Researcher: What is the target, and where does the antibody Fv sit on it?

Modeller: It is a cupin domain-containing protein from the Bacteroidota/Chlorobiota group. The site covers several strands, their adjoining loops and a short helical stretch. Nothing here is measured: both the structures and the effects on binding are a model's predictions.

Researcher: The target sequence is MMVKVKFEAGGIGTPHSHPHTQVTYIESGVFETTIGDKTSILRTGDGFFVPPDVVHGVVCHEAGLLIDCFAPYREDFVALP

The starting Fv, numbered sequentially along each chain, is VH: QVQLVQSGAEVKKPGSSVKVSCKASGGKSNNNRSSWVRQAPGQGLEWMGWIVSAFKTANYAQKFQGRVIITADESSNTAYMELNSLKSEDTAVYYCAKSVKKELPPGYYNSYTGFDIWGQGTMVTVSS VL: DIVLTQTPLSLPVSLGDQASISCRSSQSLLDKNGDNYLHWYLQKPGQSPKLLIYKASNRASGVPDRFSGSGSGTDFTLKISRVEAEDLGVYFCSQGLKPARITFGAGTKLELK

The predicted pose of the binder on its target:
Amino acid sequence: MMVKVKFEAGGIGTPHSHPHTQVTYIESGVFETTIGDKTSILRTGDGFFVPPDVVHGVVCHEAGLLIDCFAPYREDFVALP
Amino acid sequence: QVQLVQSGAEVKKPGSSVKVSCKASGGKSNNNRSSWVRQAPGQGLEWMGWIVSAFKTANYAQKFQGRVIITADESSNTAYMELNSLKSEDTAVYYCAKSVKKELPPGYYNSYTGFDIWGQGTMVTVSS
Amino acid sequence: DIVLTQTPLSLPVSLGDQASISCRSSQSLLDKNGDNYLHWYLQKPGQSPKLLIYKASNRASGVPDRFSGSGSGTDFTLKISRVEAEDLGVYFCSQGLKPARITFGAGTKLELK
């Protein structure tokens, strides 16, 4: 499952965890990314991997787009209005 | 609707420290970022820094780097700003502020850098 | 840091006048998504600032339609079509293109002649 997520400058992906494996590609922008205890500044062309049940979140420093990929499928995302 | 309530006015001597609190109440904010802005008497607004409480990560304006400490307590919905080594020019009203934005998808918030919600302000007077 | 220059610093008006306030940025505030990260606030005497306009042209909730914002890149304008007594105070522009480097203009005092 692939999801495009648009972030404005100052946008926050609130820290959370899920059983789904996640890979994220940064299509554009600058993001402060926290995965477990590690925080990194990532930008266009970078990516990150989130193992199952690892707490992760982002702070957007420059407006941009993330492409989130999940395995297995995020059923809760398709229930959105 | 979210309200920000700040701690009361303080009178301090030069060289001391002040810690101002800002409690969010009256609903849930969809933005974990708390910002601090000050205003000296008769002067404009000056951004001091912000914190994302969930990450415990603070960012400070260069002018205040090394003197300001911004913290947050998620369990009490309270942010704090501590300013050390006070000088007479630190006499100002100190505001906390937050942005409000829509949530997309579950667990994600997209906020902007405008301040929709302001505390009432806390007067800090630094005098001998 | 991004410098915001407001003009005029003082704007005397009569009630019912049209008012226009300028904010000029030292750097473009236009992001990759086509948004201008310029915001306008009103601070009435003894009160906290109140958001009027966000992202150059969007009115905040509860702001009357006599307020409008325009501009892009480096030059921005706030207009009040008919000034009312409740509109008096100090207007600030603010930029948030870089969230760790937010800055404000010096303010424009809207006051009666």
């Amino acid at each position: 499952m692939m999801v495009k997520v648009k972030f404005e400058a100052g946008g926050i992906g609130t820290p959370h965890s899920h059983p789904h494996t996640q890979v994220t590609y940064i299509e554009s922008g600058v993001f402060e990314t926290t995965i477990g205890d590690k925080t990194s500044i990532l930008r266009t062309g970078d990516g990150f991997f989130v193992p199952p049940d690892v707490v992760h979140g982002v702070v957007c420093h420059e407006a941009g787009l993330l492409i989130d990929c999940f395995a297995p499928y995020r059923e809760d995302f398709v229930a959105l209005p | 609707q979210v309200q920000l309530v700040q701690s009361g006015a303080e009178v301090k001597k030069p060289g001391s420290s002040v810690k101002v609190s800002c409690k969010a109440s009256g609903g849930k904010s969809n933005n974990n970022r708390s910002s601090w802005v000050r205003q000296a008497p008769g002067q404009g607004l000056e951004w001091m820094g912000w914190i994302v409480s969930a990450f415990k990560t603070a960012n400070y304006a260069q002018k205040f780097q090394g003197r300001v400490i911004i913290t947050a307590d998620e369990s009490s919905n309270t942010a704090y700003m501590e300013l050390n080594s006070l000088k007479s020019e630190d006499t100002a009203v100190y505001y906390c502020a937050k942005s409000v934005k829509k949530e997309l998808p579950p667990g994600y918030y997209n906020s902007y850098t405008g301040f929709d919600i302001w505390g009432q302000g806390t007067m800090v007077t630094v005098s001998s | 840091d991004i410098v915001l220059t407001q003009t005029p610093l003082s704007l005397p008006v009569s009630l019912g006048d049209q008012a226009s306030i300028s904010c000029r940025s030292s750097q473009s505030l236009l992001d990759k998504n086509g948004d201008n990260y310029l915001h306008w606030y009103l601070q009435k005497p003894g009160q906290s600032p109140k958001l009027l306009i966000y992202k150059a042209s969007n009115r905040a909730s509860g702001v009357p339609d006599r307020f409008s914002g325009s501009g892009s890149g480096t030059d921005f304008t706030l207009k009040i079509s008919r000034v009312e007594a409740e509109d008096l105070g100090v207007y600030f522009c603010s930029q948030g293109l870089k969230p760790a480097r937010i800055t404000f203009g010096a303010g424009t005092k809207l006051e009666l002649k």

After VH F55→I + VH K101→N + VL Y37→W, does it bind more or less avidly?

Modeller: Less avidly, the model predicts, so the parent sequence stays. In CDR-H2, VH F55 covers target P15 and G57 to V59, while VL Y37 hydrogen-bonds to the backbone of target A9. VH K101 has no steady partner. Losing either ring's fit could matter, but the mutant cannot be placed reliably.

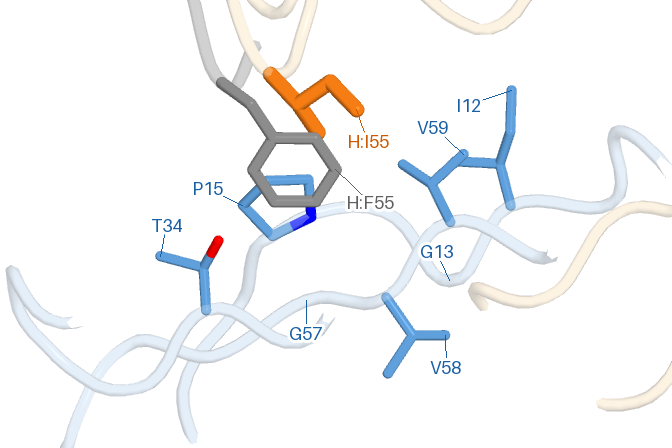
VH F55→I near target P15 and V59, with the old side chain gray, the new one orange and target residues blue. Here and below, any dashes link polar atoms that lie close in one sampled model; the text follows the consensus of the predictions, so the two can differ.

Researcher: Does VH P105→L give better affinity than the parent sequence has?

Modeller: Yes, better predicted affinity, and it is carried forward. This CDR-H3 position trades target V5 for L80 and keeps F77, while VH Y108 gains contact with target V5, D68 and F77. A flexible hydrophobic side chain probably suits this greasy patch and lets the loop settle.

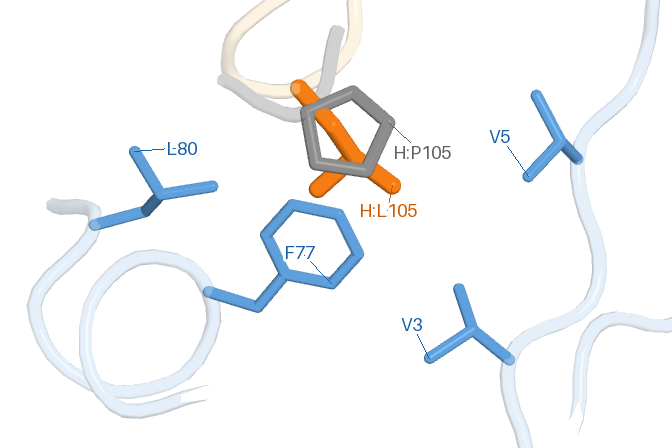
VH P105→L beside target V5, F77 and L80.

Researcher: Would VH K101→W + VH N110→W help or hurt?

Modeller: Hurt badly, by prediction, so both are dropped. VH K101 has no regular contact, but VH N110 hydrogen-bonds to the backbone of target K6 and E8. Tryptophan may be too bulky there, though no dependable pose emerges to show it.

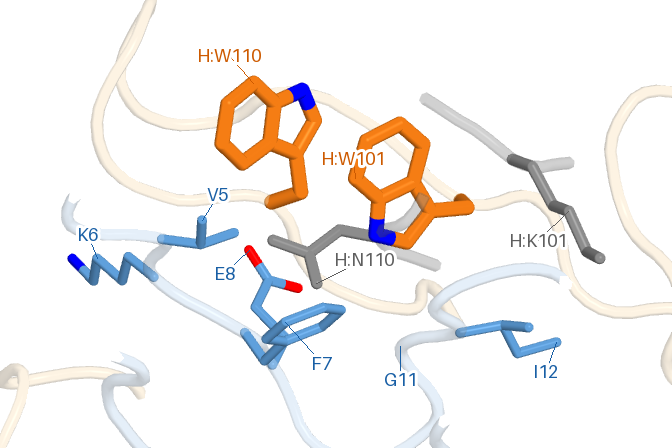
VH K101→W + VH N110→W laid onto the parent sequence's pose, near target K6, F7 and E8.

Researcher: Does VH F55→S + VH Y112→W + VL L97→K reduce affinity?

Modeller: Yes, computed affinity decreases, and none is kept. VH Y112 only grazes target E8, and VL L97 target A9 and H61. The mutant's position is uncertain, but serine would give up the broad nonpolar surface that VH F55 offers target P15 and V59.

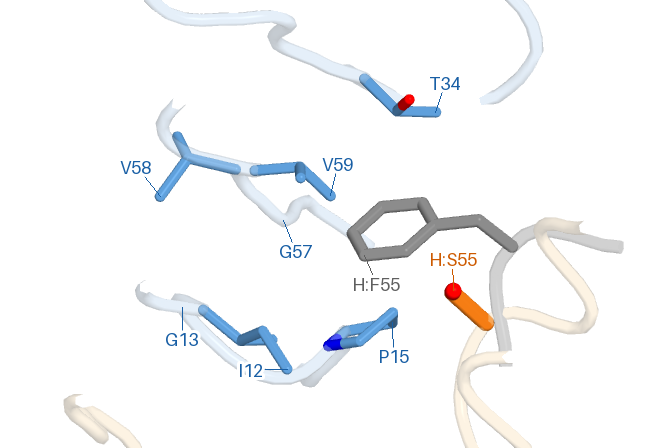
VH F55→S near target P15, T34 and V59.

Researcher: Does VH G107→Y + VH Y109→R weaken binding?

Modeller: It is predicted to, so the parent sequence stands. VH G107 and VH Y109 pair backbone to backbone with target T14 and I12 respectively. The new side chains might disturb that close pairing, but the model finds no convincing arrangement.

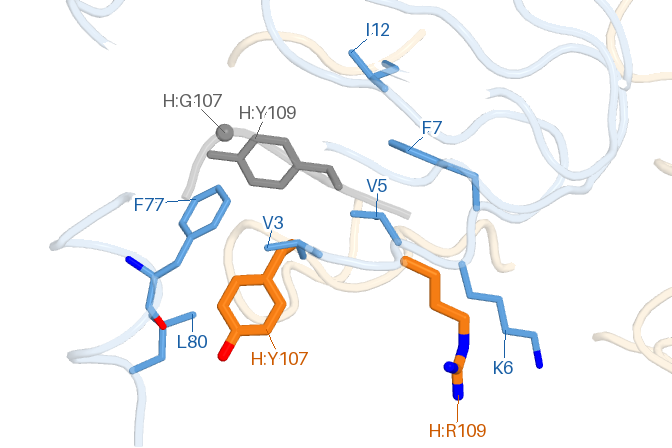
VH G107→Y + VH Y109→R laid onto the parent sequence's pose, near target V5, F7 and I12.

Researcher: Tell me if VL K32→I + VL N33→H compromises binding.

Modeller: It doesn't; modelled binding strengthens, and both are retained. In CDR-L1, the lysine only brushes target G29, whereas isoleucine rests on target A63. Histidine keeps the asparagine's contact with target K6, adds G64 and L65, and hydrogen-bonds to the F7 and G64 backbones, plausibly bridging two strands.

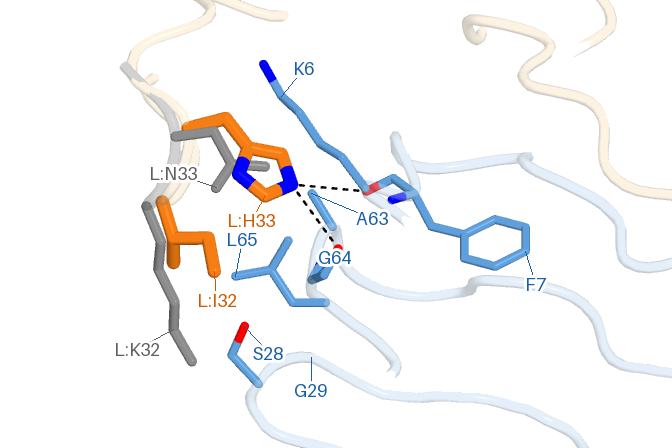
VL K32→I + VL N33→H beside target K6, F7, A63 and G64.

Researcher: With VH P106→M + VH N110→R + VL K55→Y, is binding more or less avid?

Modeller: Less avid in the prediction, so these are discarded. Methionine keeps target L80 but loses the proline's contacts with D76 and F77. Arginine gains a salt bridge to target E8 at the expense of the asparagine's backbone hydrogen bonds, while tyrosine replaces the lysine's E8 salt bridge with a hydrogen bond. Any of these trades could be responsible.

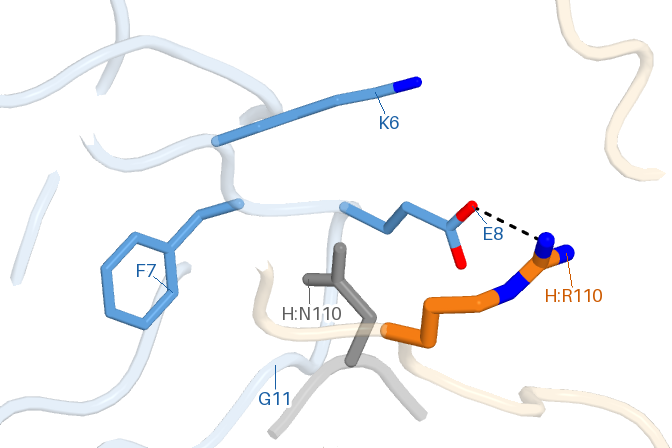
VH N110→R beside target K6, F7 and E8.

Researcher: Does VH L105→M + VH G107→N + VL P99→Q improve on the parent sequence's affinity?

Modeller: Yes, expected affinity is better, and all three go forward. Methionine touches target L80 as well as F77. Asparagine preserves the backbone pairing with target T14, adds a side-chain hydrogen bond to it and meets H16. In CDR-L3, glutamine brings a backbone hydrogen bond with target H61, which proline, lacking an amide hydrogen, cannot donate. Together these seem to outweigh lost contacts with target G10 and E62.

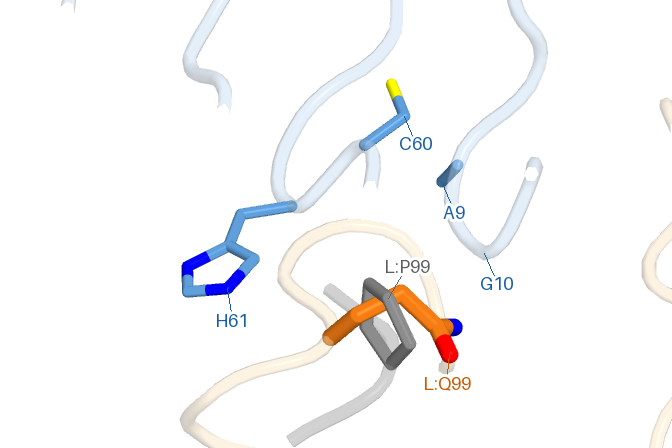
VL P99→Q beside target A9, G10 and H61.

Researcher: Would VH N110→T help or hurt the interaction?

Modeller: Neither, really, as computed, so asparagine stays. Threonine gives up the hydrogen bonds to target K6 and E8 and merely skims G11 and I12. Other CDR-H3 contacts slip too, although VH Y108 gains target H16 and VH Y109 gains F7. That may compensate, but the contacts don't fully explain the tie.

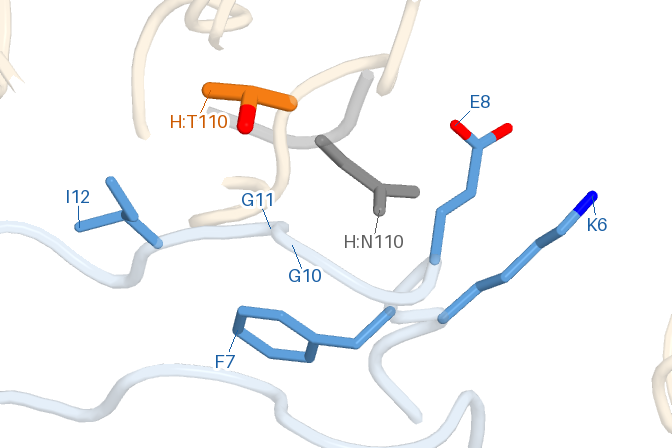
VH N110→T near target E8, G11 and I12.

Researcher: Does VH R33→I + VH N107→Y + VL R101→T lower affinity?

Modeller: Yes, predicted affinity falls sharply, and the mutant is set aside with no trustworthy pose. Neither arginine has much contact to lose, whereas VH N107 hydrogen-bonds to target T14. Tyrosine at 107 again accompanies a loss, suggesting crowding, though it is not tested alone.

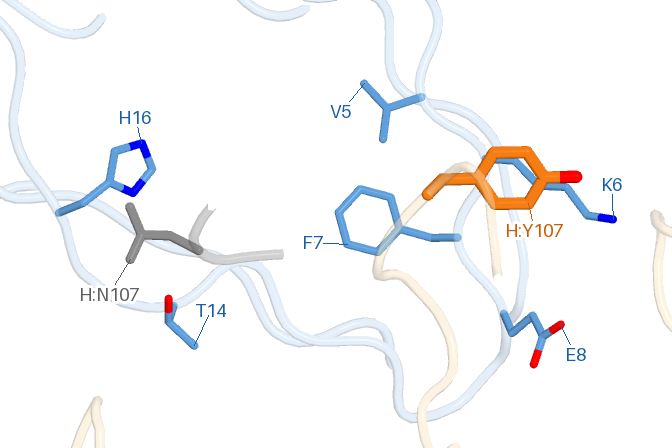
VH N107→Y laid onto the parent sequence's pose, near target T14 and H16.

Researcher: Does VL H33→V weaken binding?

Modeller: Yes, greatly, according to the model, so histidine remains. The mutant has no settled placement, and valine's side chain cannot make histidine's hydrogen bonds to the target F7 and G64 backbones. This lone substitution points to VL H33 as an anchor.

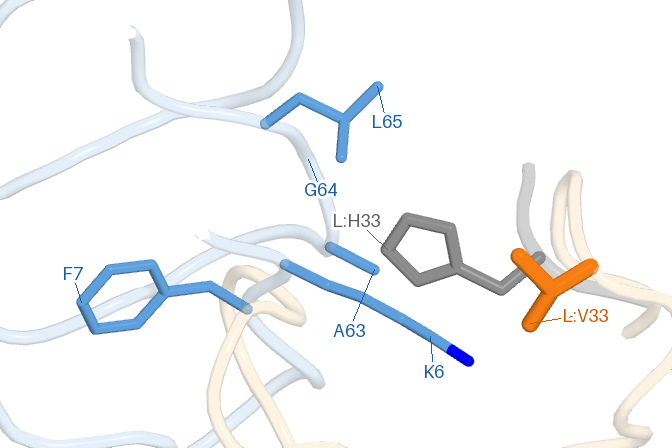
VL H33→V laid onto the parent sequence's pose, near target F7, G64 and L65.

Researcher: Tell me whether VH S111→P + VL D35→N + VL Y37→K compromises binding.

Modeller: No, predicted binding is stronger, and this becomes the parent sequence. Proline lies against target E8 and G10, where serine hardly reaches E8. Asparagine removes a negative charge near that glutamate, and lysine exchanges the tyrosine's hold on target A9 for a salt bridge to E8. Better charge matching is a likely contributor.

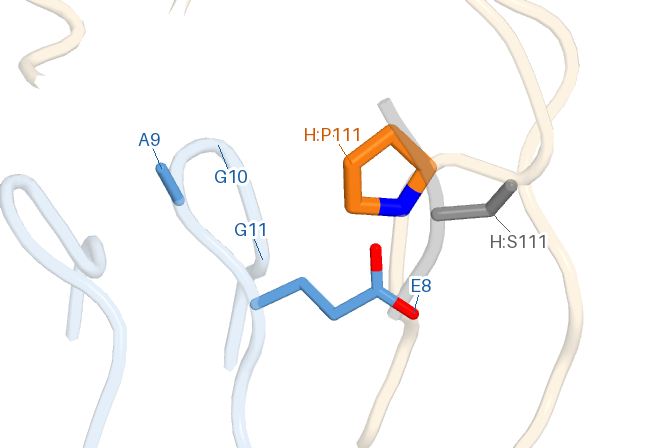
VH S111→P beside target E8 and G10.

Researcher: After VH Y108→F + VL N35→K + VL K98→Y, is the target bound more or less avidly?

Modeller: Far less avidly, the prediction says, so none survives. Phenylalanine lacks the hydroxyl with which VH Y108 bonds to target D68, and tyrosine cannot keep the VL K98 salt bridge to target E62. VL N35 has only a faint contact with target E8. Without a credible pose, the blame cannot be divided.

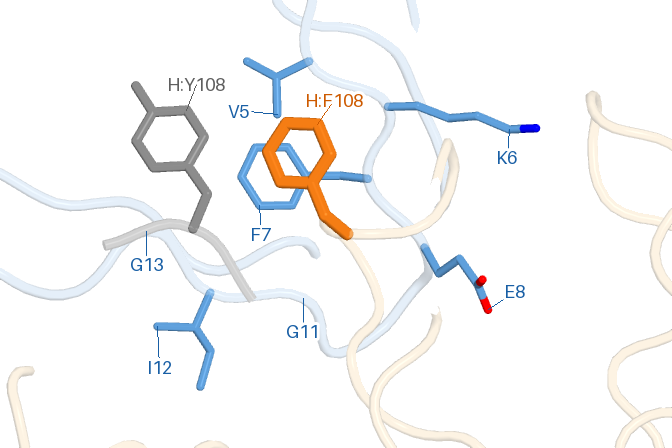
VH Y108→F laid onto the parent sequence's pose, near target V5 and F7.

Researcher: Does VH W50→D + VH M105→L give better affinity than the parent sequence?

Modeller: Yes, computed affinity improves, and both are adopted. Yet aspartate loses the tryptophan's contacts with target V59 and H61, and leucine keeps F77 but not V3 or V5. VL Q99 does gain H61 contact and a hydrogen bond to the target G10 backbone, but the contacts leave the improvement largely unexplained.

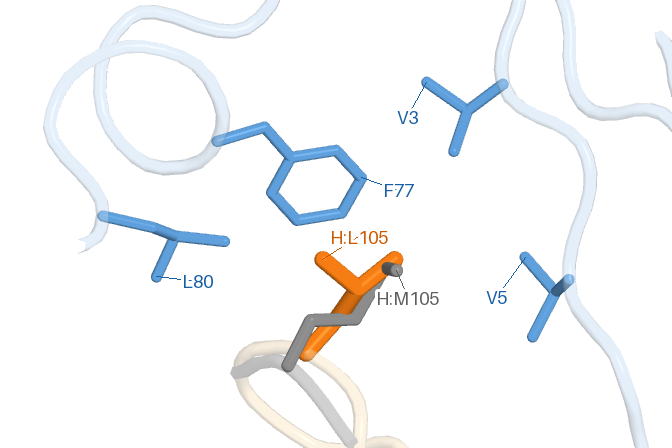
VH M105→L near target V3, V5 and F77.

Researcher: Would VH N110→K + VL I32→S help or hurt?

Modeller: The predicted harm is large, so the parent sequence holds. Lysine scarcely reaches target E8 and loses the asparagine's backbone hydrogen bonds. Serine swaps nonpolar contact with target A63 for a hydrogen bond to its backbone. Since threonine at VH 110 is tolerated, lost bonds alone seem insufficient; lysine's length or charge, or the serine, may matter.

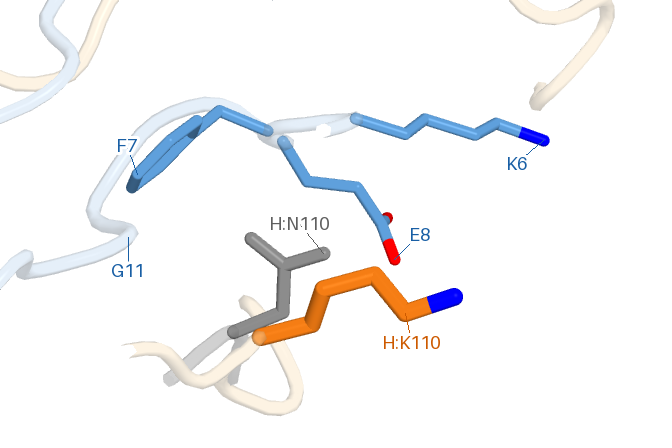
VH N110→K near target K6, F7 and E8.

Researcher: Does VH R33→T + VH S99→I + VL Q99→I reduce affinity?

Modeller: No, modelled affinity increases, and all three are kept. Neither new VH residue steadily touches the target, and the arginine's contacts are only slight. The VL isoleucine loses target G10 but preserves the backbone pairing with H61. CDR-H3 gains contacts with target D76, I12 and E8, so the benefit may come indirectly through loop shape.

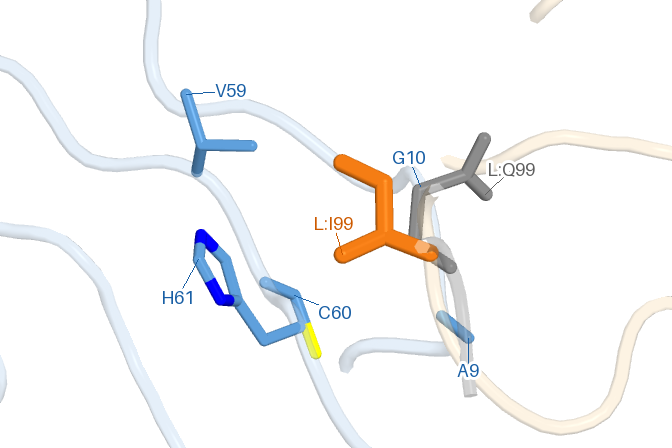
VL Q99→I beside target G10 and H61.

Researcher: Does VH N31→Y + VL I99→T weaken binding?

Modeller: No, predicted binding looks unaffected, and the parent sequence is unchanged. Either residue at VH 31 just skirts target I12 and T14. Threonine keeps the H61 backbone pairing and adds an H61 hydrogen bond and A9 contact, without evident benefit.

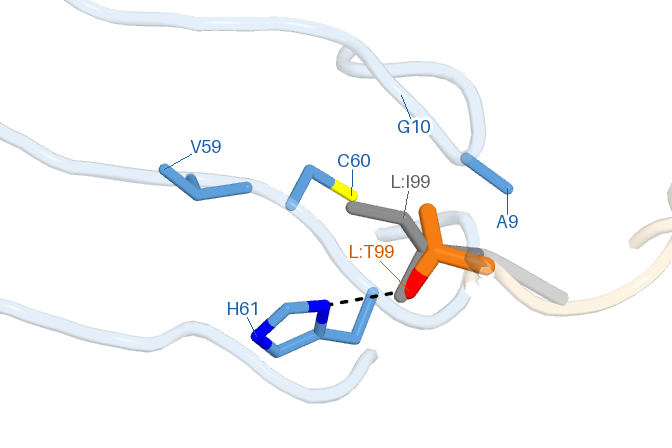
VL I99→T beside target A9 and H61.

Researcher: Which design is best overall?

Modeller: The one completed by VH R33→T + VH S99→I + VL Q99→I, predicted to bind far better than the start, with a confidently modelled interface: VH: QVQLVQSGAEVKKPGSSVKVSCKASGGKSNNNTSSWVRQAPGQGLEWMGDIVSAFKTANYAQKFQGRVIITADESSNTAYMELNSLKSEDTAVYYCAKIVKKELLPNYYNPYTGFDIWGQGTMVTVSS VL: DIVLTQTPLSLPVSLGDQASISCRSSQSLLDIHGNNKLHWYLQKPGQSPKLLIYKASNRASGVPDRFSGSGSGTDFTLKISRVEAEDLGVYFCSQGLKIARITFGAGTKLELK

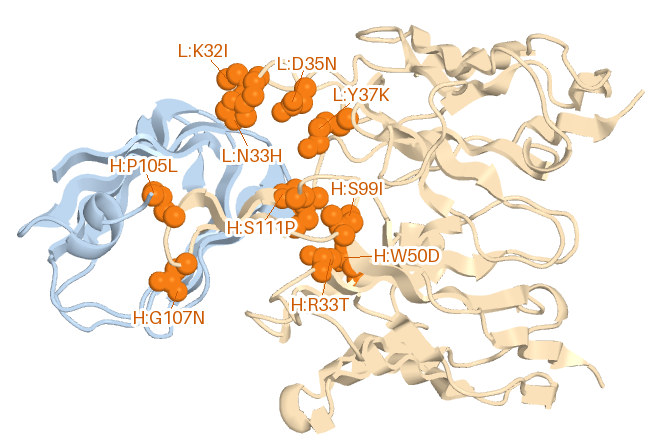
The whole final complex, with the target pale blue, the binder pale orange and side chains differing from the start as orange spheres.

Researcher: What does this target want from a binder?

Modeller: The predictions favor a CDR-H3 whose backbone pairs with target I12 and T14, with asparagine at VH 107 and tyrosine at VH 108 reaching target D68. Hydrophobic side chains suit two patches: VH L105 and P106 around target F77, and VH F55 over target P15 and V59.

On the light chain, they favor VL H33 for its bonds to the target backbone, a non-proline VL 99 pairing with target H61, and lysines at VL 37, 55 and 98 facing target E8 and E62.

The clearest thing to avoid is valine at VL 33. Tyrosine at VH 107, long or bulky residues at VH 110 and replacements for VH F55 or Y108 also look unfavorable, though that evidence comes only from combined substitutions.